The site on this target, an Nmd3 N-terminal domain-containing protein from a Candidatus Woesearchaeota archaeon, poses a problem of mixed chemistry. Across a helix, a loop and a strand, acids and lysines lie among aromatic and aliphatic side chains. A binder must cover the greasy parts without stranding the charges, which give up water reluctantly.

Target sequence: MTLYANDQYFEAKLQLRPNNKEVLDFVYAQIENRNDCLIAKEEKLKTGIDLYLTSQKFTQILGRRLKKKFGGIMILSRSLYGVNRMTSKKVYRVTVLFRLEKKDI

Starting nanobody: QVQLVESGGGLVQAGGSLRLSCTASGRTFNIAQGAWFRQAPGKEREFLATVRFLFGRTYYMDSVKGRFTISRDKGKNTVYLQMDSLKPEDTAVYYCTATFLGDLEEKYWGQGTQVTVSS

Predicted structure:
């Protein structure tokens, strides 16, 4: 019998800046309402939170939804993750930064 | 074949408490992550909370934070939702979901359990 390993891999990182409850609630709702995007890892920082996601495509969509809903800045970049030892090919991951801008009233 | 079986729903007066349980059966792999949703009549399905089984990390939507507690029992392959200070607007069908170790991209849904909060 072949056992399947439970590998928590990710294809993308979503960086949220700063920590903001309303933004994070939106992100969790968007991700958890789908069957095709999982949160593999979370990293809480003083300046915000990083979410490691299993879908490059949805992470980019989510970045655009964040900008539309809250305003602010979205930046898309590629990060070298590593080199596959078997193929010697570089492995890249997509990073989406969303920075919420505070608006003085 | 995997099934998620919810229990613990029912009728309760406002201010009361209920504890929902969701147990995986027929699965040889343990739950990796569990979550609870609800859907009131005529409304969209609402995500409430999630728990990652390995270390018990949780996340709560603001609408239920402080009143609801999600937890898990790894040995029983069970996700719980403790609901305190219940309000009539909490009336809904509550659904659990789970992903499993060794089943990387499939999310399973329970059939739902009714919670009715009377004023």
């Amino acid at each position: 019998m072949t056992l399947y390993a439970n590998d928590q891999y990710f294809e993308a990182k979503l960086q949220l800046r700063p920590n903001n409850k309303e933004v994070l609630d939106f992100v969790y709702a968007q991700i958890e309402n789908r069957n095709d995007c999982l949160i593999a890892k979370e990293e809480k920082l003083k300046t915000g939170i990083d979410l490691y996601l299993t879908s490059q495509k949805f992470t980019q969509i989510l970045g655009r939804r964040l900008k539309k809903k809250f305003g602010g800045i979205m930046i898309l970049s590629r990060s070298l993750y590593g080199v596959n030892r078997m193929t010697s090919k570089k492995v890249y991951r997509v990073t989406v930064l969303f920075r919420l801008e505070k608006k003085d009233i | 074949q995997v099934q998620l079986v919810e229990s613990g729903g029912g009728l309760v007066q406002a201010g009361g408490s209920l504890r929902l349980s969701c147990t995986a059966s027929g699965r040889t792999f343990n739950i990796a992550q569990g979550a609870w949703f609800r859907q009131a009549p005529g409304k969209e399905r609402e995500f409430l909370a999630t728990v990652r089984f390995l270390f018990g990390r949780t996340y709560y939507m603001d609408s239920v934070k402080g009143r609801f507690t999600i937890s898990r029992d790894k040995g029983k392959n069970t996700v719980y939702l403790q609901m305190d200070s219940l309000k009539p607007e909490d009336t809904a069908v509550y659904y659990c979901t789970a992903t499993f170790l060794g089943d990387l991209e499939e999310k399973y849904w329970g059939q739902g359990t009714q919670v009715t909060v009377s004023s």

Every structure and binding effect here is inferred by computation, and none has been observed. Numbering runs sequentially along each chain, with no antibody scheme. Substitutions are always in the binder, and each variant is compared with the baseline, the best design so far. The first baseline is the starting nanobody, which has no reliable docked position.

## Variant 1: CDR1 and CDR2

F29→D + Y59→I is predicted to be harmful. An aromatic ring goes from each loop, but the binder cannot be placed reliably before or after, so contacts offer no explanation.

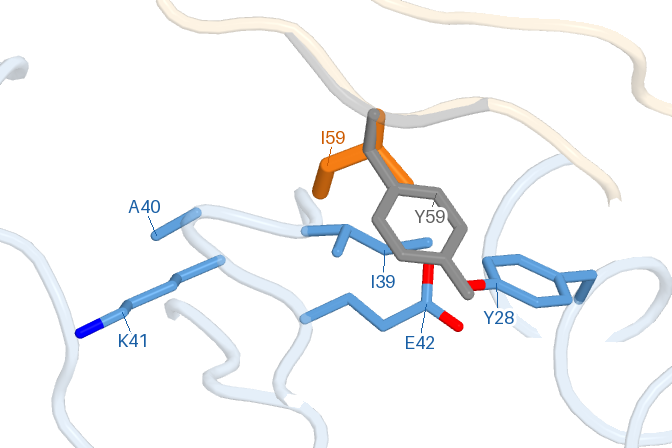
Y59→I near target Y28 and I39 to E42, with the old binder laid onto the new pose; the old side chain is gray, the new one orange and the target blue. These views use one predicted model apiece and draw its polar contacts as dashes; the discussion ignores those that don't recur across predictions.

## Variant 2: position 57

With R57→N in CDR2, predicted affinity is much higher, and this becomes the baseline. The binder now docks in a defined way, yet N57 makes no lasting contact with the target. The benefit is presumably indirect: a short, neutral, polar side chain may permit an approach that the long arginine hinders.

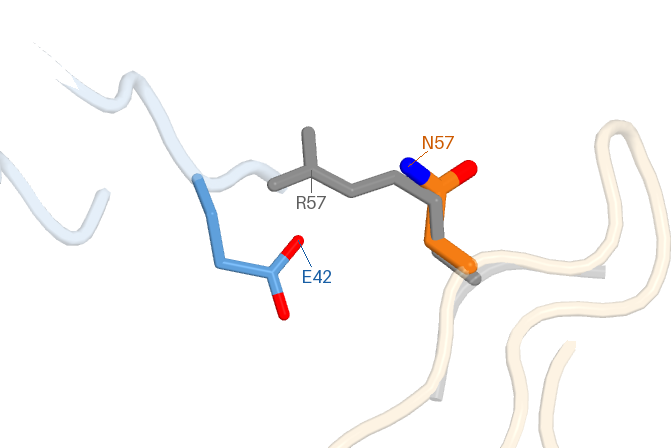
R57→N near target E42.

## Variant 3: positions 52 and 107

R52→P + K107→L makes the modelled interface deteriorate sharply. In the baseline, R52 in CDR2 hydrogen-bonds to the backbone of target I39. K107 in CDR3 bonds to the backbone of target E32 and R34 and forms a salt bridge with E32. Neither new side chain can donate a hydrogen bond, and the docking becomes uncertain.

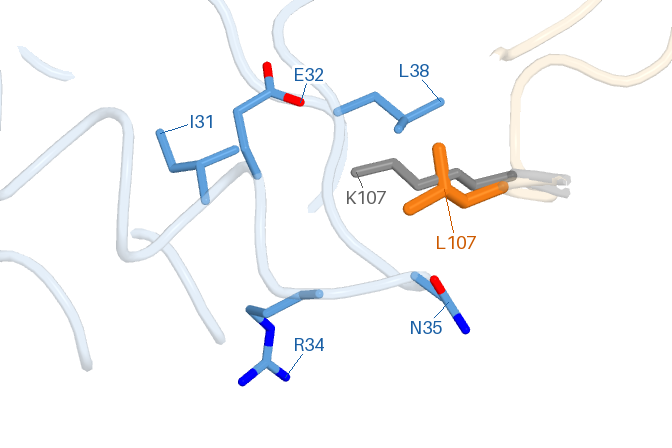
K107→L laid onto the earlier pose, beside target E32, R34 and L38.

## Variant 4: positions 35 and 59

A35→P + Y59→T is predicted to be very harmful. A35 in CDR1 only grazes target E32, whereas Y59 lies against target L24 and Y28 and hydrogen-bonds to K21 and D25. No dependable pose survives. Threonine probably lacks the reach for that job, though proline could also distort the binder's backbone.

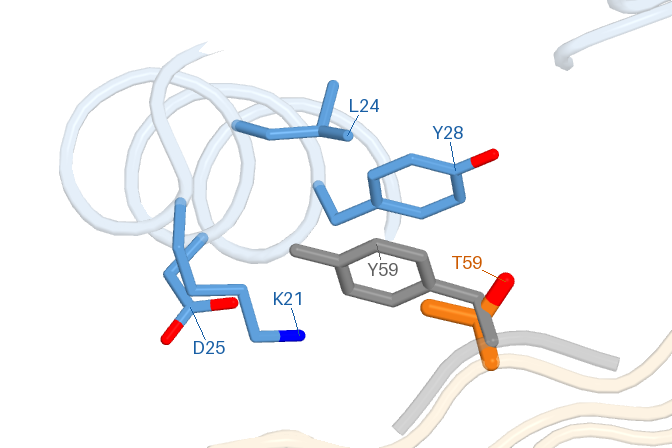
Y59→T laid onto the earlier pose, beside target K21, L24, D25 and Y28.

## Variant 5: position 57 again

Predicted affinity is lower with N57→I. Isoleucine brushes target E42, where asparagine had no persistent partner. A branched hydrocarbon offers a carboxylate little, and since asparagine also beats arginine, the position seems to prefer something small and polar.

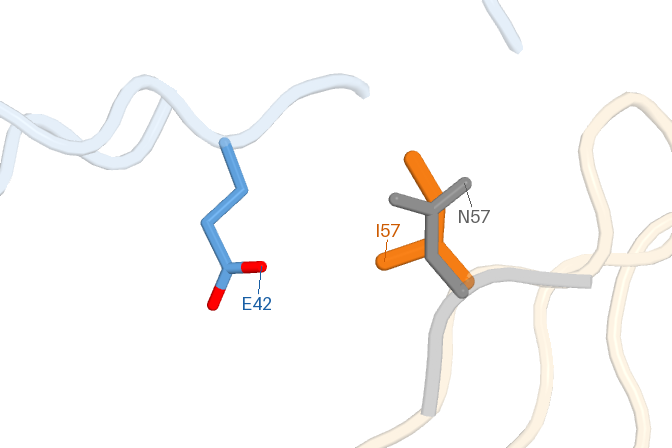
N57→I beside target E42.

## Variant 6: positions 35 and 52

The modelled interface deteriorates badly with A35→L + R52→K, and the binder loses its defined placement. Lysine keeps the charge but may not reproduce arginine's bond to the backbone of target I39. Leucine, meanwhile, adds bulk near target E32. Either could be responsible.

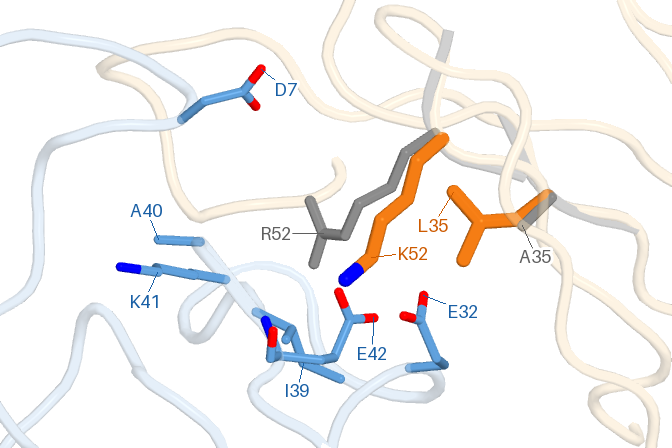
R52→K + A35→L laid onto the earlier pose, near target E32 and I39 to E42.

## Variant 7: positions 59 and 104

Y59→W + L104→G gives much lower predicted affinity. Tryptophan rests against target K21, L24 and Y28 and still bonds to D25, but the hydrogen bonds to K21 and the D25 backbone disappear. So does the bond from the binder's D62 backbone to target D25. In CDR3, glycine trades leucine's packing against target N6 for a faint touch on L38. Tyrosine's hydroxyl may matter, although the substitutions cannot be separated.

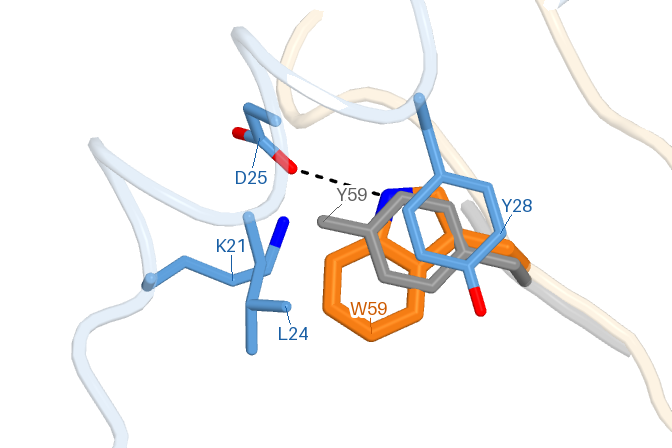
Y59→W against target K21, L24, D25 and Y28.

## Variant 8: methionine and leucine

R52→M + K107→L is predicted to be strongly harmful, and leaves no trustworthy pose. Methionine is long and flexible, without proline's backbone constraint. Even so, this pair lacks the donors that held the target backbone at I39, E32 and R34.

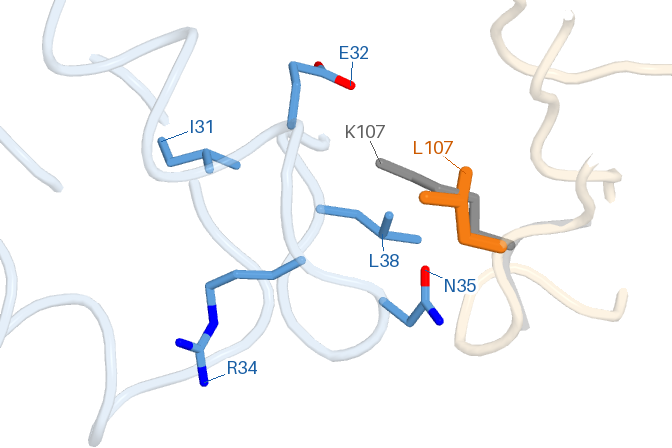
K107→L laid onto the earlier pose, near target I31, E32, R34 and N35.

## Variant 9: methionine and tyrosine

With R52→M + K107→Y, predicted affinity is far lower. The docking is again unresolved. Tyrosine can donate a hydrogen bond, but cannot replace lysine's salt bridge to target E32. The change at binder position 52 still confounds the reading.

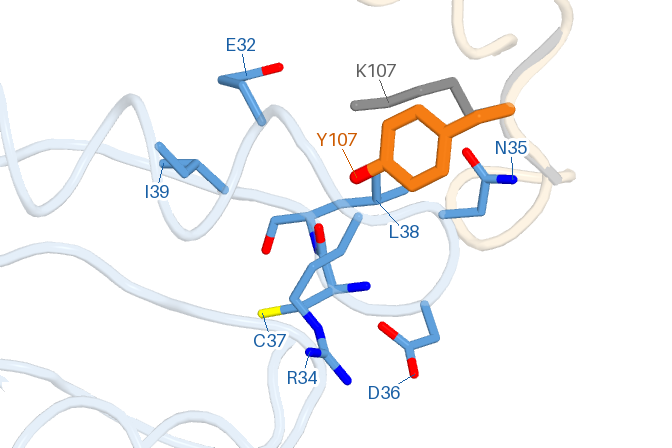
K107→Y laid onto the earlier pose, beside target E32 and R34 to I39.

## Variant 10: two CDR3 acids

D103→N + E105→T is predicted to be harmless, with no real gain, so the baseline stays. Position 103 has no regular target partner in either form. T105 keeps the glutamate's glancing contact with target N35 and adds one with Y4. These charges appear peripheral.

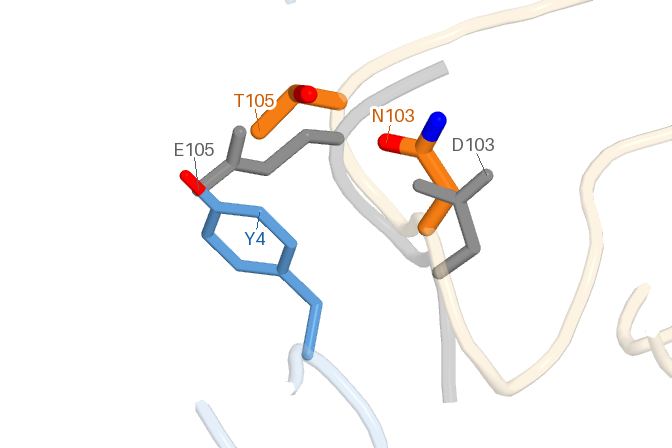
E105→T + D103→N near target Y4.

## Variant 11: position 101

L101→R in CDR3 causes a large deterioration of the modelled interface. Leucine had no stable target contact, and arginine finds the backbone of target L3. However, the binder's R52 loses its bond to the backbone of target I39, suggesting that the new contact comes at the price of a shifted fit.

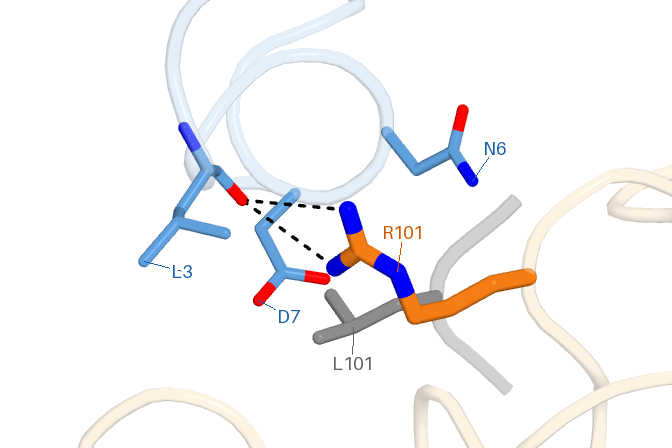
L101→R near target L3, N6 and D7.

## Variant 12: position 104

Predicted affinity is essentially unchanged by L104→I, which is not kept. Packing against target N6 gives way to light contact with Y9 and L38. This edge of the site seems to accept either aliphatic shape.

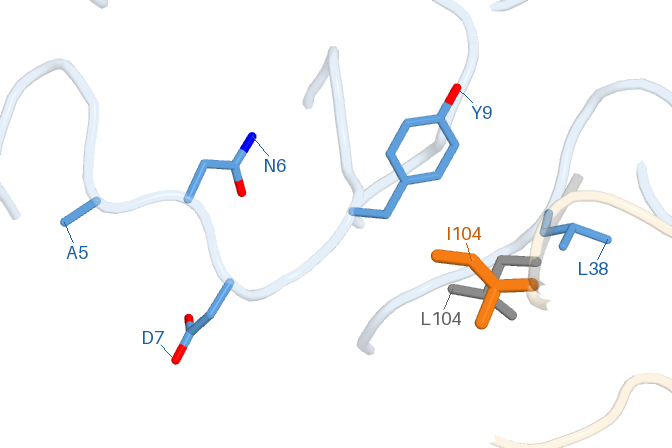
L104→I near target N6, Y9 and L38.

## Variant 13: positions 33 and 52

Q33→R + R52→N is predicted to be helpful, and both enter the baseline. In CDR1, Q33 hydrogen-bonded to target E32. R33 instead lies along target I39, takes over the backbone bond that R52 made there, and forms a salt bridge with E42. N52 bonds to the backbone of target A40, and the binder's Y59 gains packing against target D25. Arginine at 52 is therefore replaceable, perhaps because another donor now serves I39. The credit belongs to the pair.

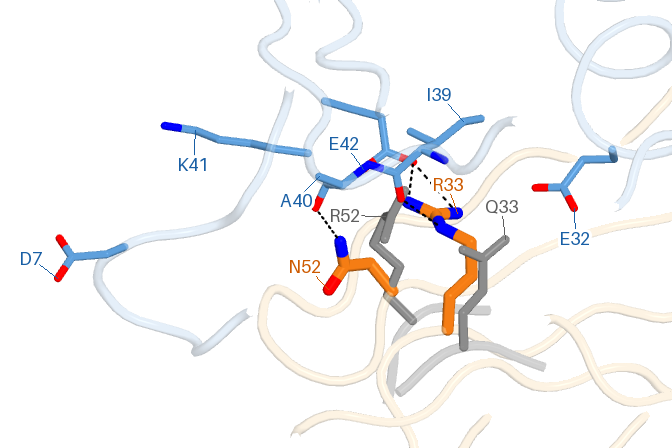
R52→N + Q33→R near target E32, I39, A40 and E42.

## Variant 14: positions 103 and 107

The modelled interface deteriorates severely with D103→L + K107→I, and no clear docking remains. D103 had no consistent contact, while K107 made its bonds to target E32 and R34 and also leaned on N35 and L38. Losing lysine is the likelier cause, since isoleucine could offer only the packing.

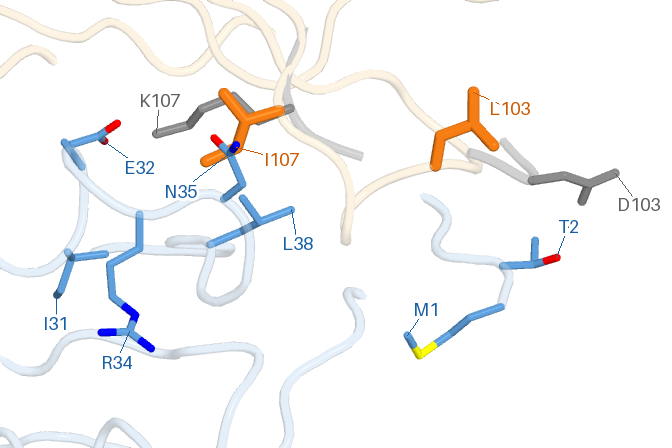
K107→I + D103→L laid onto the earlier pose, near target E32, R34, N35 and L38.

## Variant 15: positions 35 and 102

A35→L + G102→H is predicted to do great harm. Leucine presses against target E32, which alanine merely skimmed. Histidine loses glycine's slight contact with target Y4, and the binder's K107 no longer rests on target N35. Crowding near the salt bridge is plausible, as is a CDR3 loop that needs glycine's flexibility.

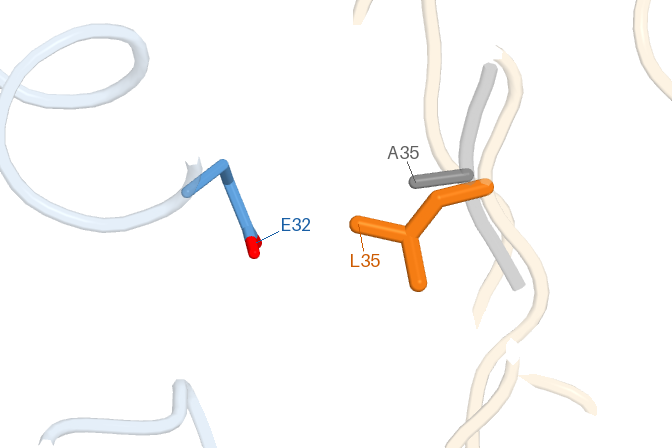
A35→L against target E32.

## Variant 16: positions 59 and 107

Predicted affinity is much lower for Y59→L + K107→G, and the binder's position becomes indeterminate. Leucine cannot make tyrosine's hydrogen bonds to target K21 and D25, and glycine has no side chain to offer E32 or R34. Both ends of the target helix presumably lose their partner.

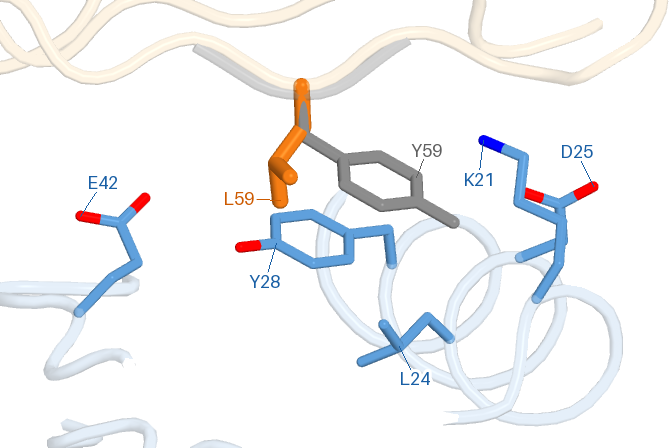
Y59→L laid onto the earlier pose, beside target K21, L24, D25 and Y28.

## Variant 17: positions 54 and 55

With L54→I + F55→D in CDR2, the modelled interface improves, and both are kept. The old residues only just reached target A5 and K41, respectively, and neither replacement holds a target contact. Elsewhere, the binder's T58 backbone gains a hydrogen bond to target K44, while K107 gives up its packing against target N35. The loop may settle better without an exposed phenylalanine, but no salt bridge from D55 explains the gain.

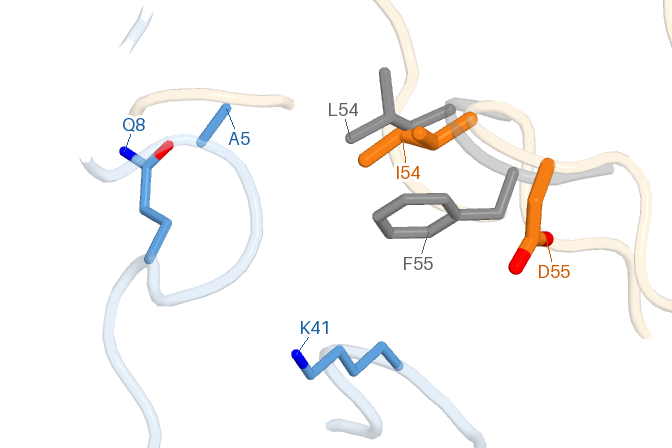
L54→I + F55→D near target A5, Q8 and K41.

## What the target wants

Variant 17 is the best design overall. It carries Q33→R + R52→N + L54→I + F55→D + R57→N and has a confidently modelled interface, with predicted affinity far higher than at the start.

Final nanobody: QVQLVESGGGLVQAGGSLRLSCTASGRTFNIARGAWFRQAPGKEREFLATVNFIDGNTYYMDSVKGRFTISRDKGKNTVYLQMDSLKPEDTAVYYCTATFLGDLEEKYWGQGTQVTVSS

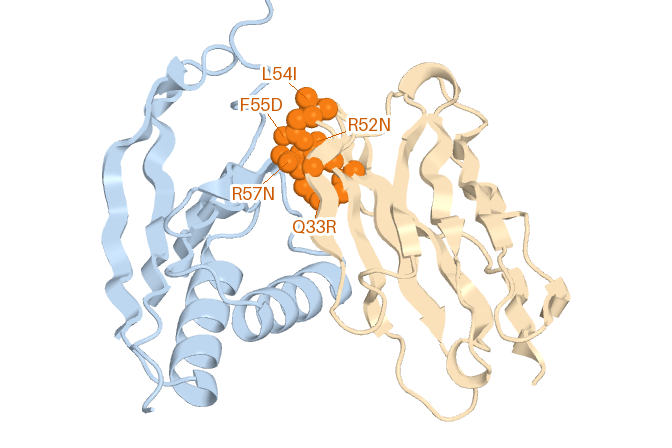
The whole final complex, with the target pale blue, the binder pale orange and the side chains that differ from the start as orange spheres.

The predictions favor side chains that both pack and hydrogen-bond. Tyrosine at binder position 59 covers target L24 and Y28 while bonding to K21 and D25. Lysine at 107 pairs with target E32 and holds the nearby backbone. Arginine at 33, introduced with asparagine at 52, engages target I39 and E42. None of these was changed alone, so their importance is inferred from contacts and paired substitutions.

The binder's framework supplies much of the remaining surface. F37 and F47 cover target Y28, E32 and N33, residues 60 to 62 meet target K21 and D25, and W109 hydrogen-bonds to target N35. In CDR3, T99 and L104 rest against target L38 and Y9, respectively.

Around this core, the predictions favor a small polar residue at binder position 57, alanine at 35, an aliphatic residue at 104 and the I54 and D55 pair, while the acids at 103 and 105 can be neutralized together. They argue against arginine at 57 or 101, isoleucine at 57, added bulk at 35, and any replacement that strips the polar groups from Y59 or K107.